# Substitutions in a minibinder against a DNA breaking-rejoining protein

The target is a DNA breaking-rejoining protein. Its site combines strands, loops and short helical stretches, with hydrophobic side chains beside an acidic loop.

Target sequence: MTKWIGAVLGAGLALVAQGAAAQQSEDVSFAPGNYGTMITGMIVGHEYRDYRLGAQAGQELFVDLKVTQTDGFGIAYLNILPPGSDDVAIYVGSMDEDSTETVPLPEDGTYTIRVYLMGNDRDAGASVSYAIDVSIQ

Starting binder, 91 residues: MRFRGEEVSAEEFEEVLRELQEVLGADSPDEALEMLRQGRGPKIEALLRPDYFLAAVQFPDEEGDQETIRVKQDFRTGKFYSRRTRRRKAA

Co-folded model of the target and the binder:
């Protein structure tokens, strides 16, 4: 009953259930300078994670997503949503097999970088850890 | 946004749609195309714009590797584009 030997590690069932419903949102602050920041995180299955950052029209947002650890295929992508959007994106990472792009920003406001899984990783509940290099210039 | 797919003939695009028909469980290639345009289905991500659409379909192949088929249809030129990639499971 309270025995969680190998099953404690497999008790990720509770994490999977939590991850399946959870949306996480974080604000990202860039230090002044010529370098961006690196965002790290982990998502499981149907989870997604939002990173919010402020920008001005005419700036360009560079993103480069890499999978750092996974028990799946590493099918992670990011989308960039313009201010005020909850779904429609100006960059759809699943269309970009390299997951690297410099995206012109058309508006002032808060943009969202949304990280998510697709394919077998999403459907099988795989765990994917990632790193995103981001910069605004 | 960059699309790395190569232009394909209408006949080649029809062959892609027939494969996607089976992957998506669509009743016809035309229904598969409509599913792609609308992003209808858990295997599809799509982006529809006035002058083109893009879609990506992710699915396992027979060996269990992750297949991705990406397509574009340019409405202004009538041209079709396609690209397939495959990813093996991480070590």
């Amino acid at each position: 009953m309270t025995k969680w030997i190998g099953a404690v590690l497999g008790a990720g069932l509770a994490l999977v259930a939590q991850g399946a419903a959870a949306q996480q949102s974080e604000d990202v602050s860039f230090a002044p300078g010529n370098y961006g920041t690196m965002i790290t995180g982990m998502i499981v299955g149907h989870e997604y994670r939002d990173y919010r950052l402020g920008a001005q029209a005419g700036q360009e947002l560079f993103v480069d997503l890499k999978v750092t650890q996974t028990d799946g295929f590493g099918i992670a992508y990011l989308n960039i949503l313009p201010p005020g959007s909850d779904d429609v994106a100006i960059y759809v990472g699943s269309m970009d097999e390299d997951s690297t792009e410099t995206v012109p920003l058309p508006e002032d406001g808060t943009y969202t970088i949304r990280v998510y899984l697709m394919g077998n990783d999403r459907d099988a509940g795989a765990s994917v850890s990632y790193a995103i290099d981001v910069s605004i210039q | 946004m960059r699309f790395r797919g190569e232009e394909v003939s209408a006949e080649e695009f029809e062959e892609v749609l027939r494969e996607l028909q089976e992957v998506l469980g669509a009743d016809s290639p035309d229904e598969a195309l409509e599913m792609l345009r609308q992003g209808r289905g858990p295997k599809i991500e799509a982006l529809l714009r006035p002058d083109y659409f893009l879609a990506a379909v992710q699915f396992p192949d027979e060996e269990g590797d992750q297949e991705t088929i990406r397509v574009k249809q340019d409405f202004r030129t009538g041209k079709f584009y396609s690209r397939r990639t495959r990813r093996r499971k991480a070590a």

All structures and binding effects here come from computation, not experiment. Each variant is compared with its parent, the best design so far, and every substitution is in the binder.

## Arginine 70 to tyrosine

Strand residue Arg70 hydrogen-bonds to the target's Tyr77 and Ser94 backbone, lies against Met95 and forms a salt bridge with Glu97. What is the expected affinity change with tyrosine?

A decrease. No reliable binding pose emerges, possibly because a rigid, neutral ring cannot reproduce arginine's charged network.

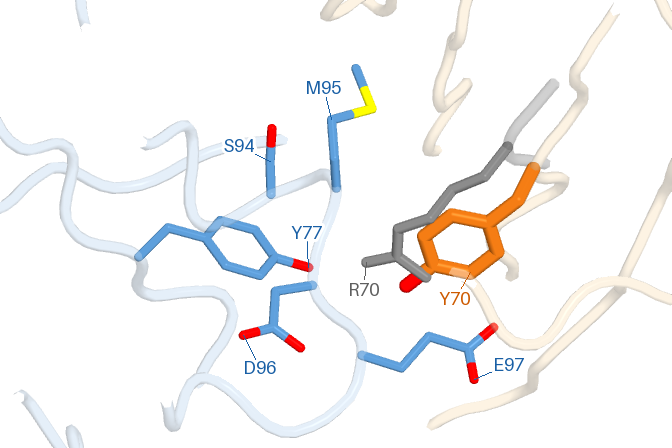
Arginine 70 (gray) to tyrosine (orange), with target Tyr77, Ser94, Met95 and Glu97 in blue. Here and below, any dashes link polar atoms that lie close in one sampled model; the description keeps to bonds found in a majority of the models.

## Lysine 89 to asparagine

Loop residue Lys89 rests against the target's Gly72 and Phe73. Is asparagine a predicted upgrade?

No, a downgrade. The binder cannot be placed with confidence. Asparagine may be too short and polar to cover the aromatic ring.

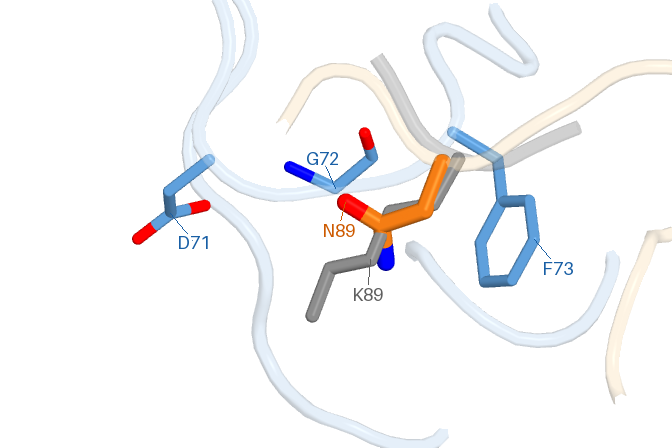
Lysine 89 to asparagine, beside target Gly72 and Phe73.

## Leucine 54 to methionine

Strand residue Leu54 touches the target's Met95. Would the methionine variant bind less well than the parent?

No, it is predicted to bind far better, and becomes the parent. Met54 keeps that contact, binder Leu47 joins it, and binder Arg4 gains a hydrogen bond to the target's Thr100 backbone. A flexible, unbranched chain may let the sheet settle around Met95.

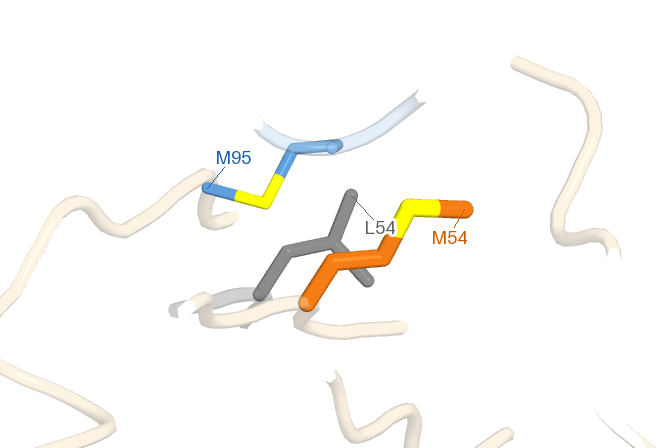
Leucine 54 to methionine, beside target Met95.

## Alanine 46 to valine, arginine 70 to tryptophan

Strand residue Ala46 grazes the target's Met95, while Arg70 links target Tyr77, Ser94 and Glu97. Do valine and tryptophan raise predicted binding?

They don't; they lower it sharply, leaving no dependable pose. Losing arginine's bonds is a plausible cause, though valine may contribute.

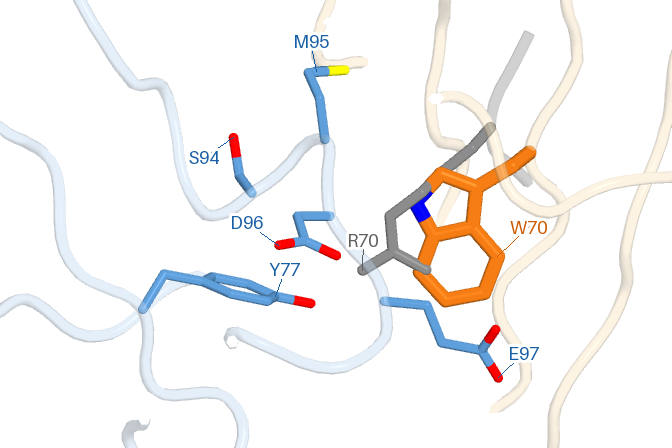
Arginine 70 to tryptophan, beside target Tyr77, Ser94, Met95 and Glu97.

## Glutamate 45 to glutamine, alanine 55 to leucine

On neighboring strands, Glu45 contacts the target's Val92, Met95 and Met118, and Ala55 just reaches Met95. What affinity change is expected from this pair?

A large decrease. The binder shifts, with Gln45 hydrogen-bonding to target Ser94 and Leu55 meeting target Trp4, outside the site. Bonds to target Asn120 and Arg122 disappear. The added bulk may favor a different placement, but neither substitution is tested alone.

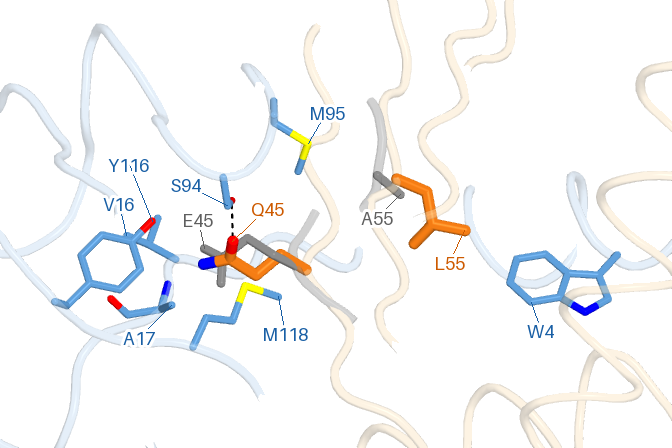
Glutamate 45 to glutamine and alanine 55 to leucine, with the old binder overlaid on the new pose near target Trp4, Ser94 and Met118.

## Methionine 1 to glutamine, arginine 88 to valine

In the binder's loops, Met1 lies against target Tyr91, Val92 and Met95, while Arg88 brushes target Gly72 and Phe73. Is this pair an upgrade?

Yes, a predicted upgrade, and both carry forward. Gln1 keeps Tyr91 and hydrogen-bonds to the Val92 backbone, and binder Arg49 bonds to the target's Ile90 backbone. Val88 stays peripheral. The new bonds may explain the gain, though the substitutions' effects cannot be separated.

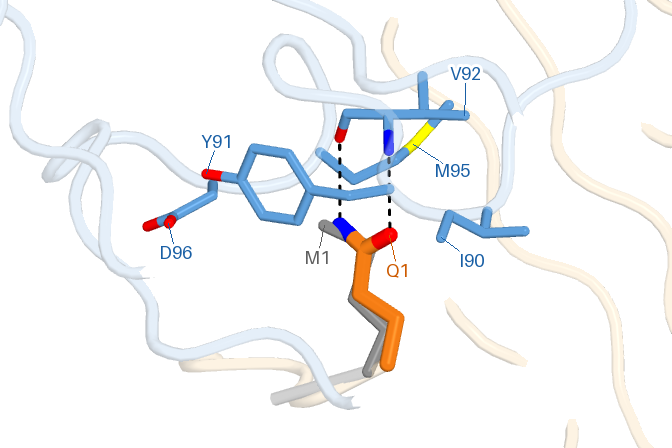
Methionine 1 to glutamine, beside target Tyr91, Val92 and Met95.

## Proline 42 to aspartate

Loop residue Pro42 hydrogen-bonds through its backbone to the target's Arg122. Would the aspartate variant bind less well than the parent?

Yes, less well, by prediction. The backbone bond survives, but Asp42 adds no salt bridge, and binder Arg70 loses its bridge to target Glu97. Proline's rigidity may help position the binder.

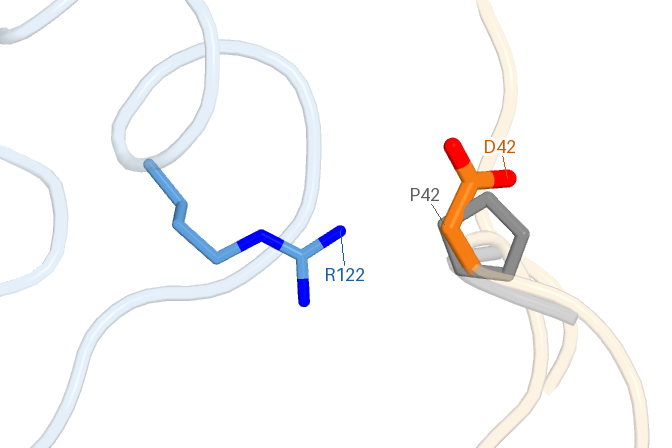
Proline 42 to aspartate, beside target Arg122.

## Leucine 47 to valine, glutamine 58 to histidine

In the sheet, Leu47 touches target Val92 and Met95, while Gln58 hydrogen-bonds to target Tyr77 and contacts Met118. Do these substitutions raise computed binding?

They do, and both enter the parent. Those contacts persist, His58 also reaches target Gly119, and binder Arg49 bonds to the target's Ala89 backbone. Together they probably refine an existing fit.

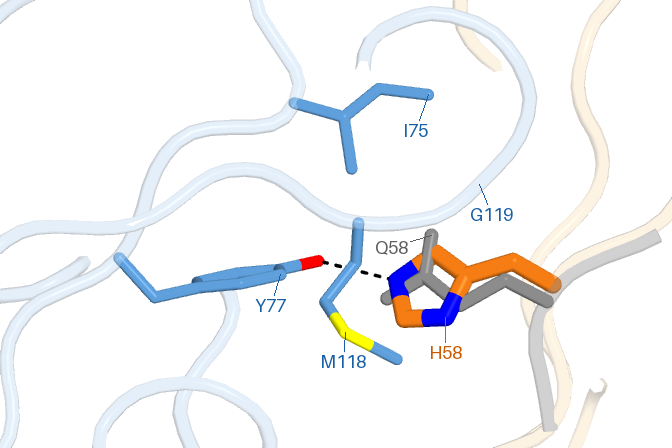
Glutamine 58 to histidine, beside target Tyr77, Met118 and Gly119.

## Glutamate 45 to glutamine, alanine 56 to glutamate

Both strand residues touch the target's Met95, and Glu45 now hydrogen-bonds to target Ser94. How is affinity expected to change?

It falls steeply. In a shifted pose, Gln45 bonds to target Asn79, Ser94 and Tyr116, and Glu56 to Ser94, while binder salt bridges to target Asp96 and Glu101 break. Burying a charge beside Met95 may cost more than the new bonds repay.

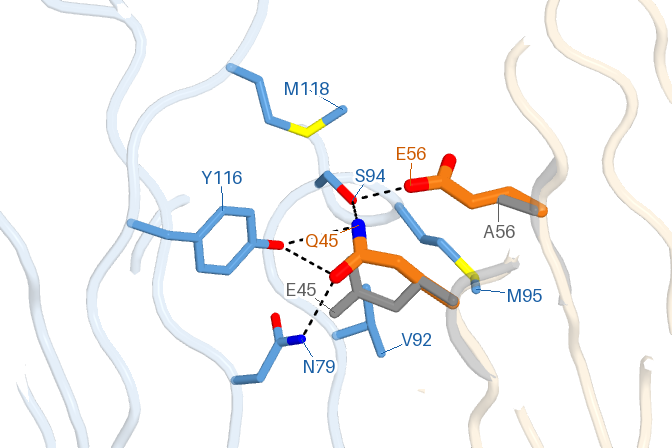
Glutamate 45 to glutamine and alanine 56 to glutamate, with the old binder overlaid on the new pose near target Asn79, Ser94, Met95 and Tyr116.

## Aspartate 65 to threonine, arginine 87 to glutamine

Strand residue Asp65 skims the target's Phe73. On the next strand, Arg87 covers target Phe73 and Ile75 and bonds to the Gly74 backbone. Is this variant a predicted upgrade?

No, more of a sidegrade, so the parent stays. Thr65 remains marginal, and Gln87 hydrogen-bonds to the Phe73 and Gly74 backbones, perhaps offsetting the lost packing.

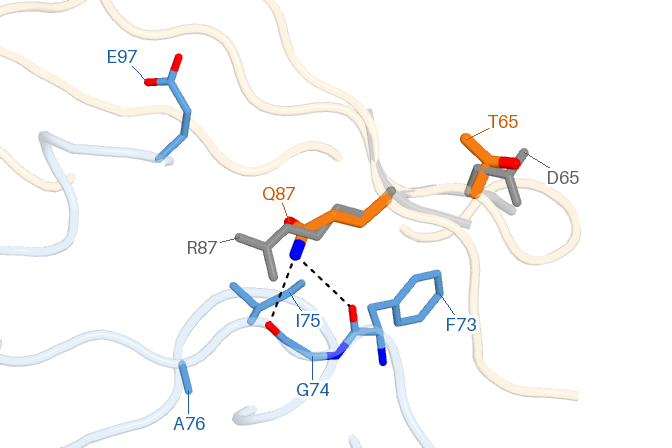
Aspartate 65 to threonine and arginine 87 to glutamine, beside target Phe73, Gly74 and Ile75.

## Glutamate 45 to aspartate, arginine 70 to tryptophan

Both residues contact the target's Ser94 and Met95, and Arg70 also bonds to target Tyr77 and Glu97. Would this variant bind less well than the parent?

Yes, far less well in the model. Asp45 and Trp70 both hold Ser94, but tryptophan makes neither the Tyr77 hydrogen bond nor the Glu97 salt bridge. That loss is the likely cause, in line with the earlier replacements of Arg70.

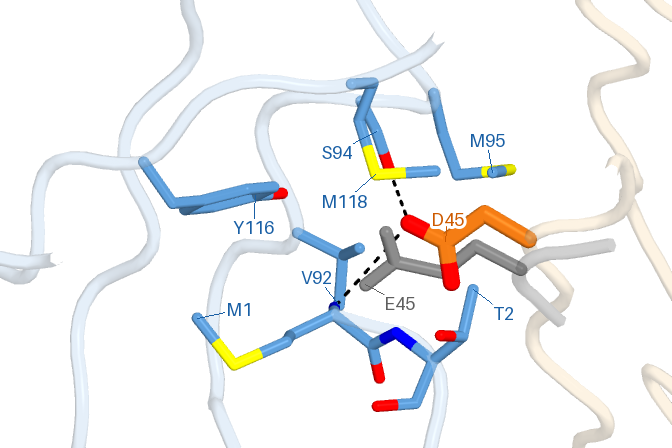
Glutamate 45 to aspartate, beside target Ser94, Met95 and Met118.

## Glutamate 45 to tyrosine

Glu45 bonds to the target's Ser94 and leans on Met95. What is the expected affinity change with tyrosine?

None to speak of, and it is not kept. Tyr45 hydrogen-bonds to target Asn79 and spreads over Val92, Ser94, Met95, Tyr116 and Met118. The contacts do not explain why this wider coverage brings no gain.

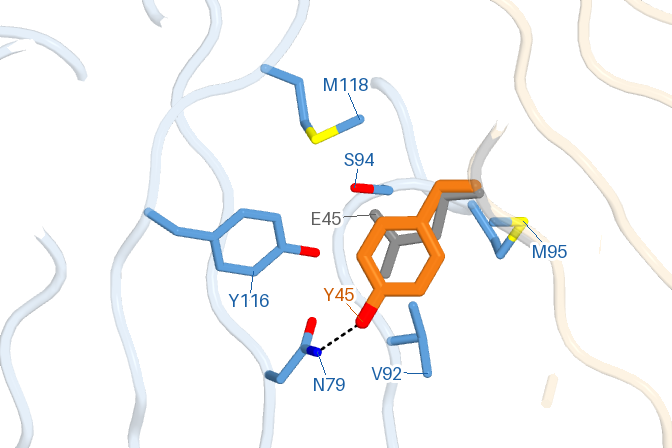
Glutamate 45 to tyrosine, beside target Asn79, Met95 and Tyr116.

## Glutamine 1 to histidine, arginine 87 to tyrosine

Gln1 engages the target's Tyr91 and Val92, and Arg87 the target loop from Phe73 to Ile75. Is this pair an upgrade?

No, a large predicted downgrade. His1 keeps glutamine's contacts and adds target Met95. Tyr87 bonds to target Tyr77 but gives up Gly74 and Ile75, and binder Arg4 loses its bond to target Thr100 and some nearby packing. A looser fit on both target loops may be responsible.

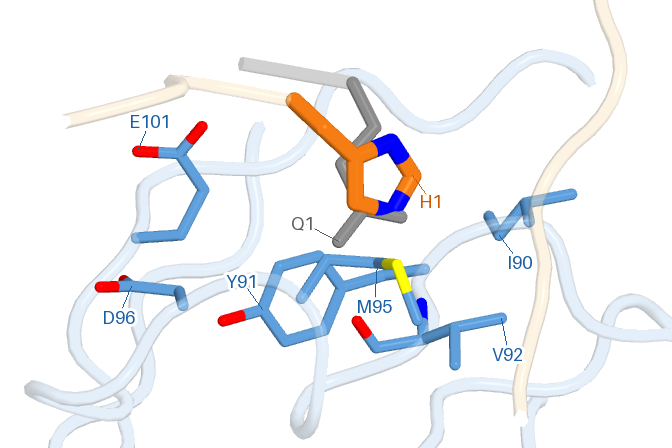
Glutamine 1 to histidine, beside target Tyr91, Val92 and Met95.

## Histidine 58 to glutamate

His58 hydrogen-bonds to the target's Tyr77 and touches Met118 and Gly119. Would the glutamate variant bind less well?

No, it is predicted to bind about as well, and the parent stands. Glu58 contacts target Ile75 and Met118 and still bonds to Tyr77, suggesting that this bond matters more than the ring.

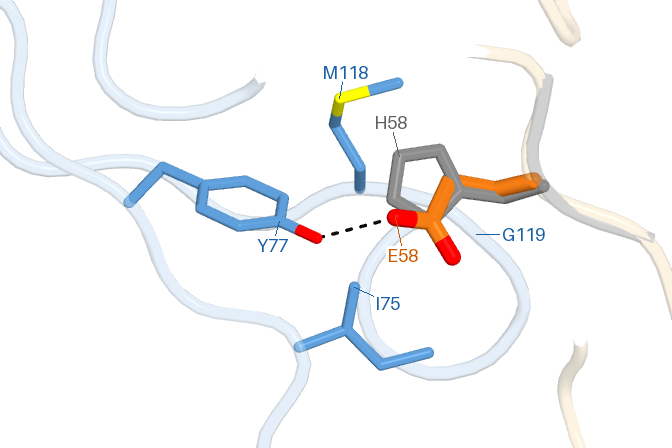
Histidine 58 to glutamate, beside target Ile75, Tyr77 and Met118.

## Arginine 49 to leucine, arginine 83 to lysine

From their strands, Arg49 bonds to the target's Ala89 backbone and Arg83 pairs with target Glu97. Do these substitutions raise modelled binding?

They don't; binding is flat, and neither is kept. Leu49 makes no lasting contact and salt bridges elsewhere lapse, but Lys83 still pairs with Glu97. The Ala89 bond appears dispensable.

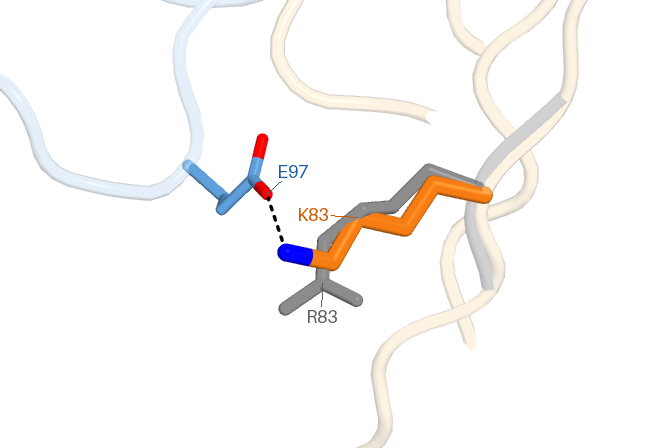
Arginine 83 to lysine, beside target Glu97.

## Valine 47 to glutamate

Val47 sits against the target's Val92 and Met95. What affinity change is expected with glutamate?

A large decrease, with no trustworthy pose. This hydrophobic patch accepts leucine or valine, but would probably strip water from a carboxylate without offering a partner for its charge.

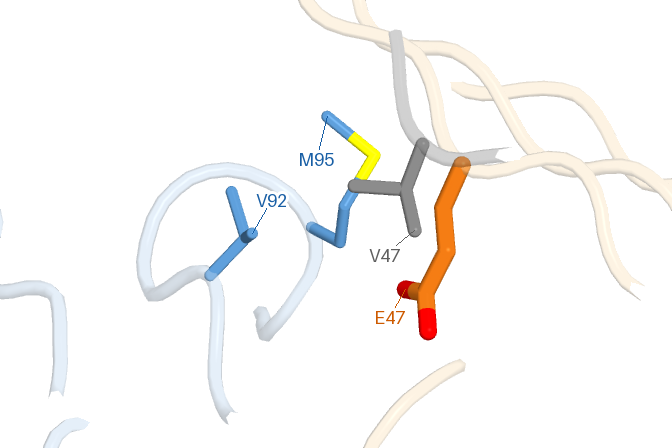
Valine 47 to glutamate, beside target Val92 and Met95.

## Glutamate 45 to aspartate, glutamine 66 to serine

Glu45 bonds to target Ser94, while strand residue Gln66 touches target Phe73 and Ile75 and bonds to the Asn120 backbone. Is shortening both a predicted upgrade?

No, a sidegrade that leaves the parent in place. Asp45 adds a hydrogen bond to target Tyr116, while Ser66 retains only Phe73. Gain and loss may cancel, or both may be small.

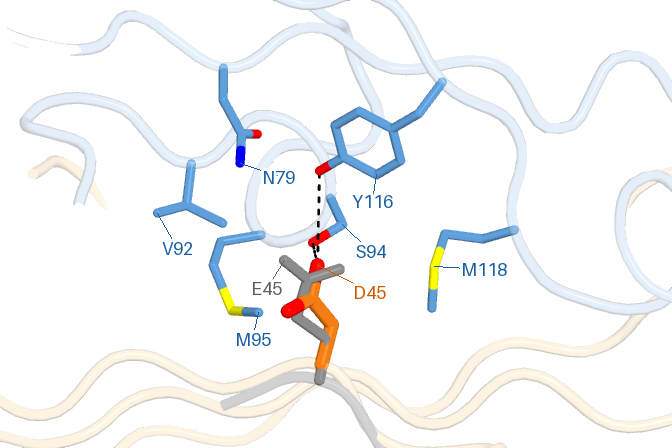
Glutamate 45 to aspartate, beside target Ser94, Met95 and Tyr116.

## Arginine 4 to lysine

Loop residue Arg4 forms salt bridges with the target's Asp96 and Asp98 and bonds to the Thr100 backbone. Would the lysine variant bind less well?

No, about as well by computation, and arginine stays. Lys4 packs less broadly but keeps those bonds, so positive charge seems to be the main requirement.

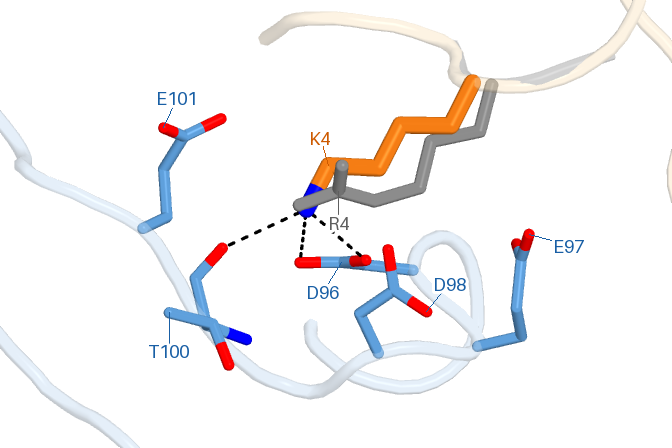
Arginine 4 to lysine, beside target Asp96, Asp98 and Thr100.

## What does this target want from a binder?

The best design is predicted to bind far better than the start. It carries methionine 1 to glutamine, leucine 47 to valine, leucine 54 to methionine, glutamine 58 to histidine and arginine 88 to valine.

Final sequence: QRFRGEEVSAEEFEEVLRELQEVLGADSPDEALEMLRQGRGPKIEAVLRPDYFMAAVHFPDEEGDQETIRVKQDFRTGKFYSRRTRRVKAA

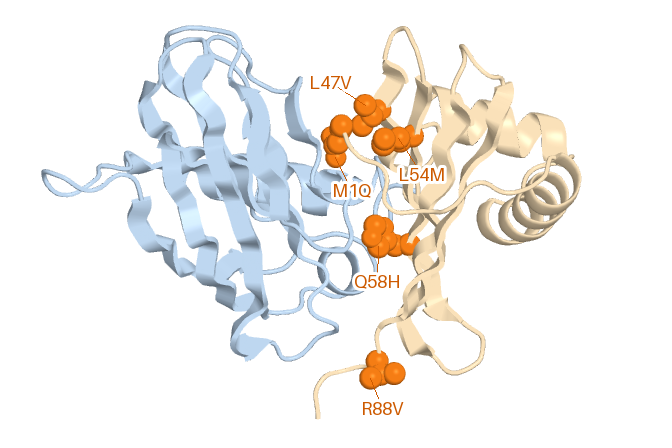
The final complex, with the target pale blue, the binder pale orange and the substituted side chains as orange spheres.

The predictions favor a nonpolar surround for the target's Met95, formed by binder Val47, Met54 and Ala56. Met54 is the only substitution shown to help on its own. The target's acidic loop, Asp96 to Asp98, is best met by positive charge: arginine at binder position 70, which also reaches target Tyr77 and Ser94, and arginine or lysine at 4 and 83.

Around that core, the models favor hydrogen-bonding side chains at binder positions 1 and 58, proline at 42, lysine at 89, and arginine or glutamine at 87 to reach the target's Gly74 backbone. Position 45 tolerates aspartate or tyrosine, although both variants containing glutamine there fare poorly.

The predictions argue against aromatic rings at 70, negative charge at 42 or 47 and possibly 56, and perhaps bulk at 55. They favor preserving the pose and its core contacts over simply adding more contacts.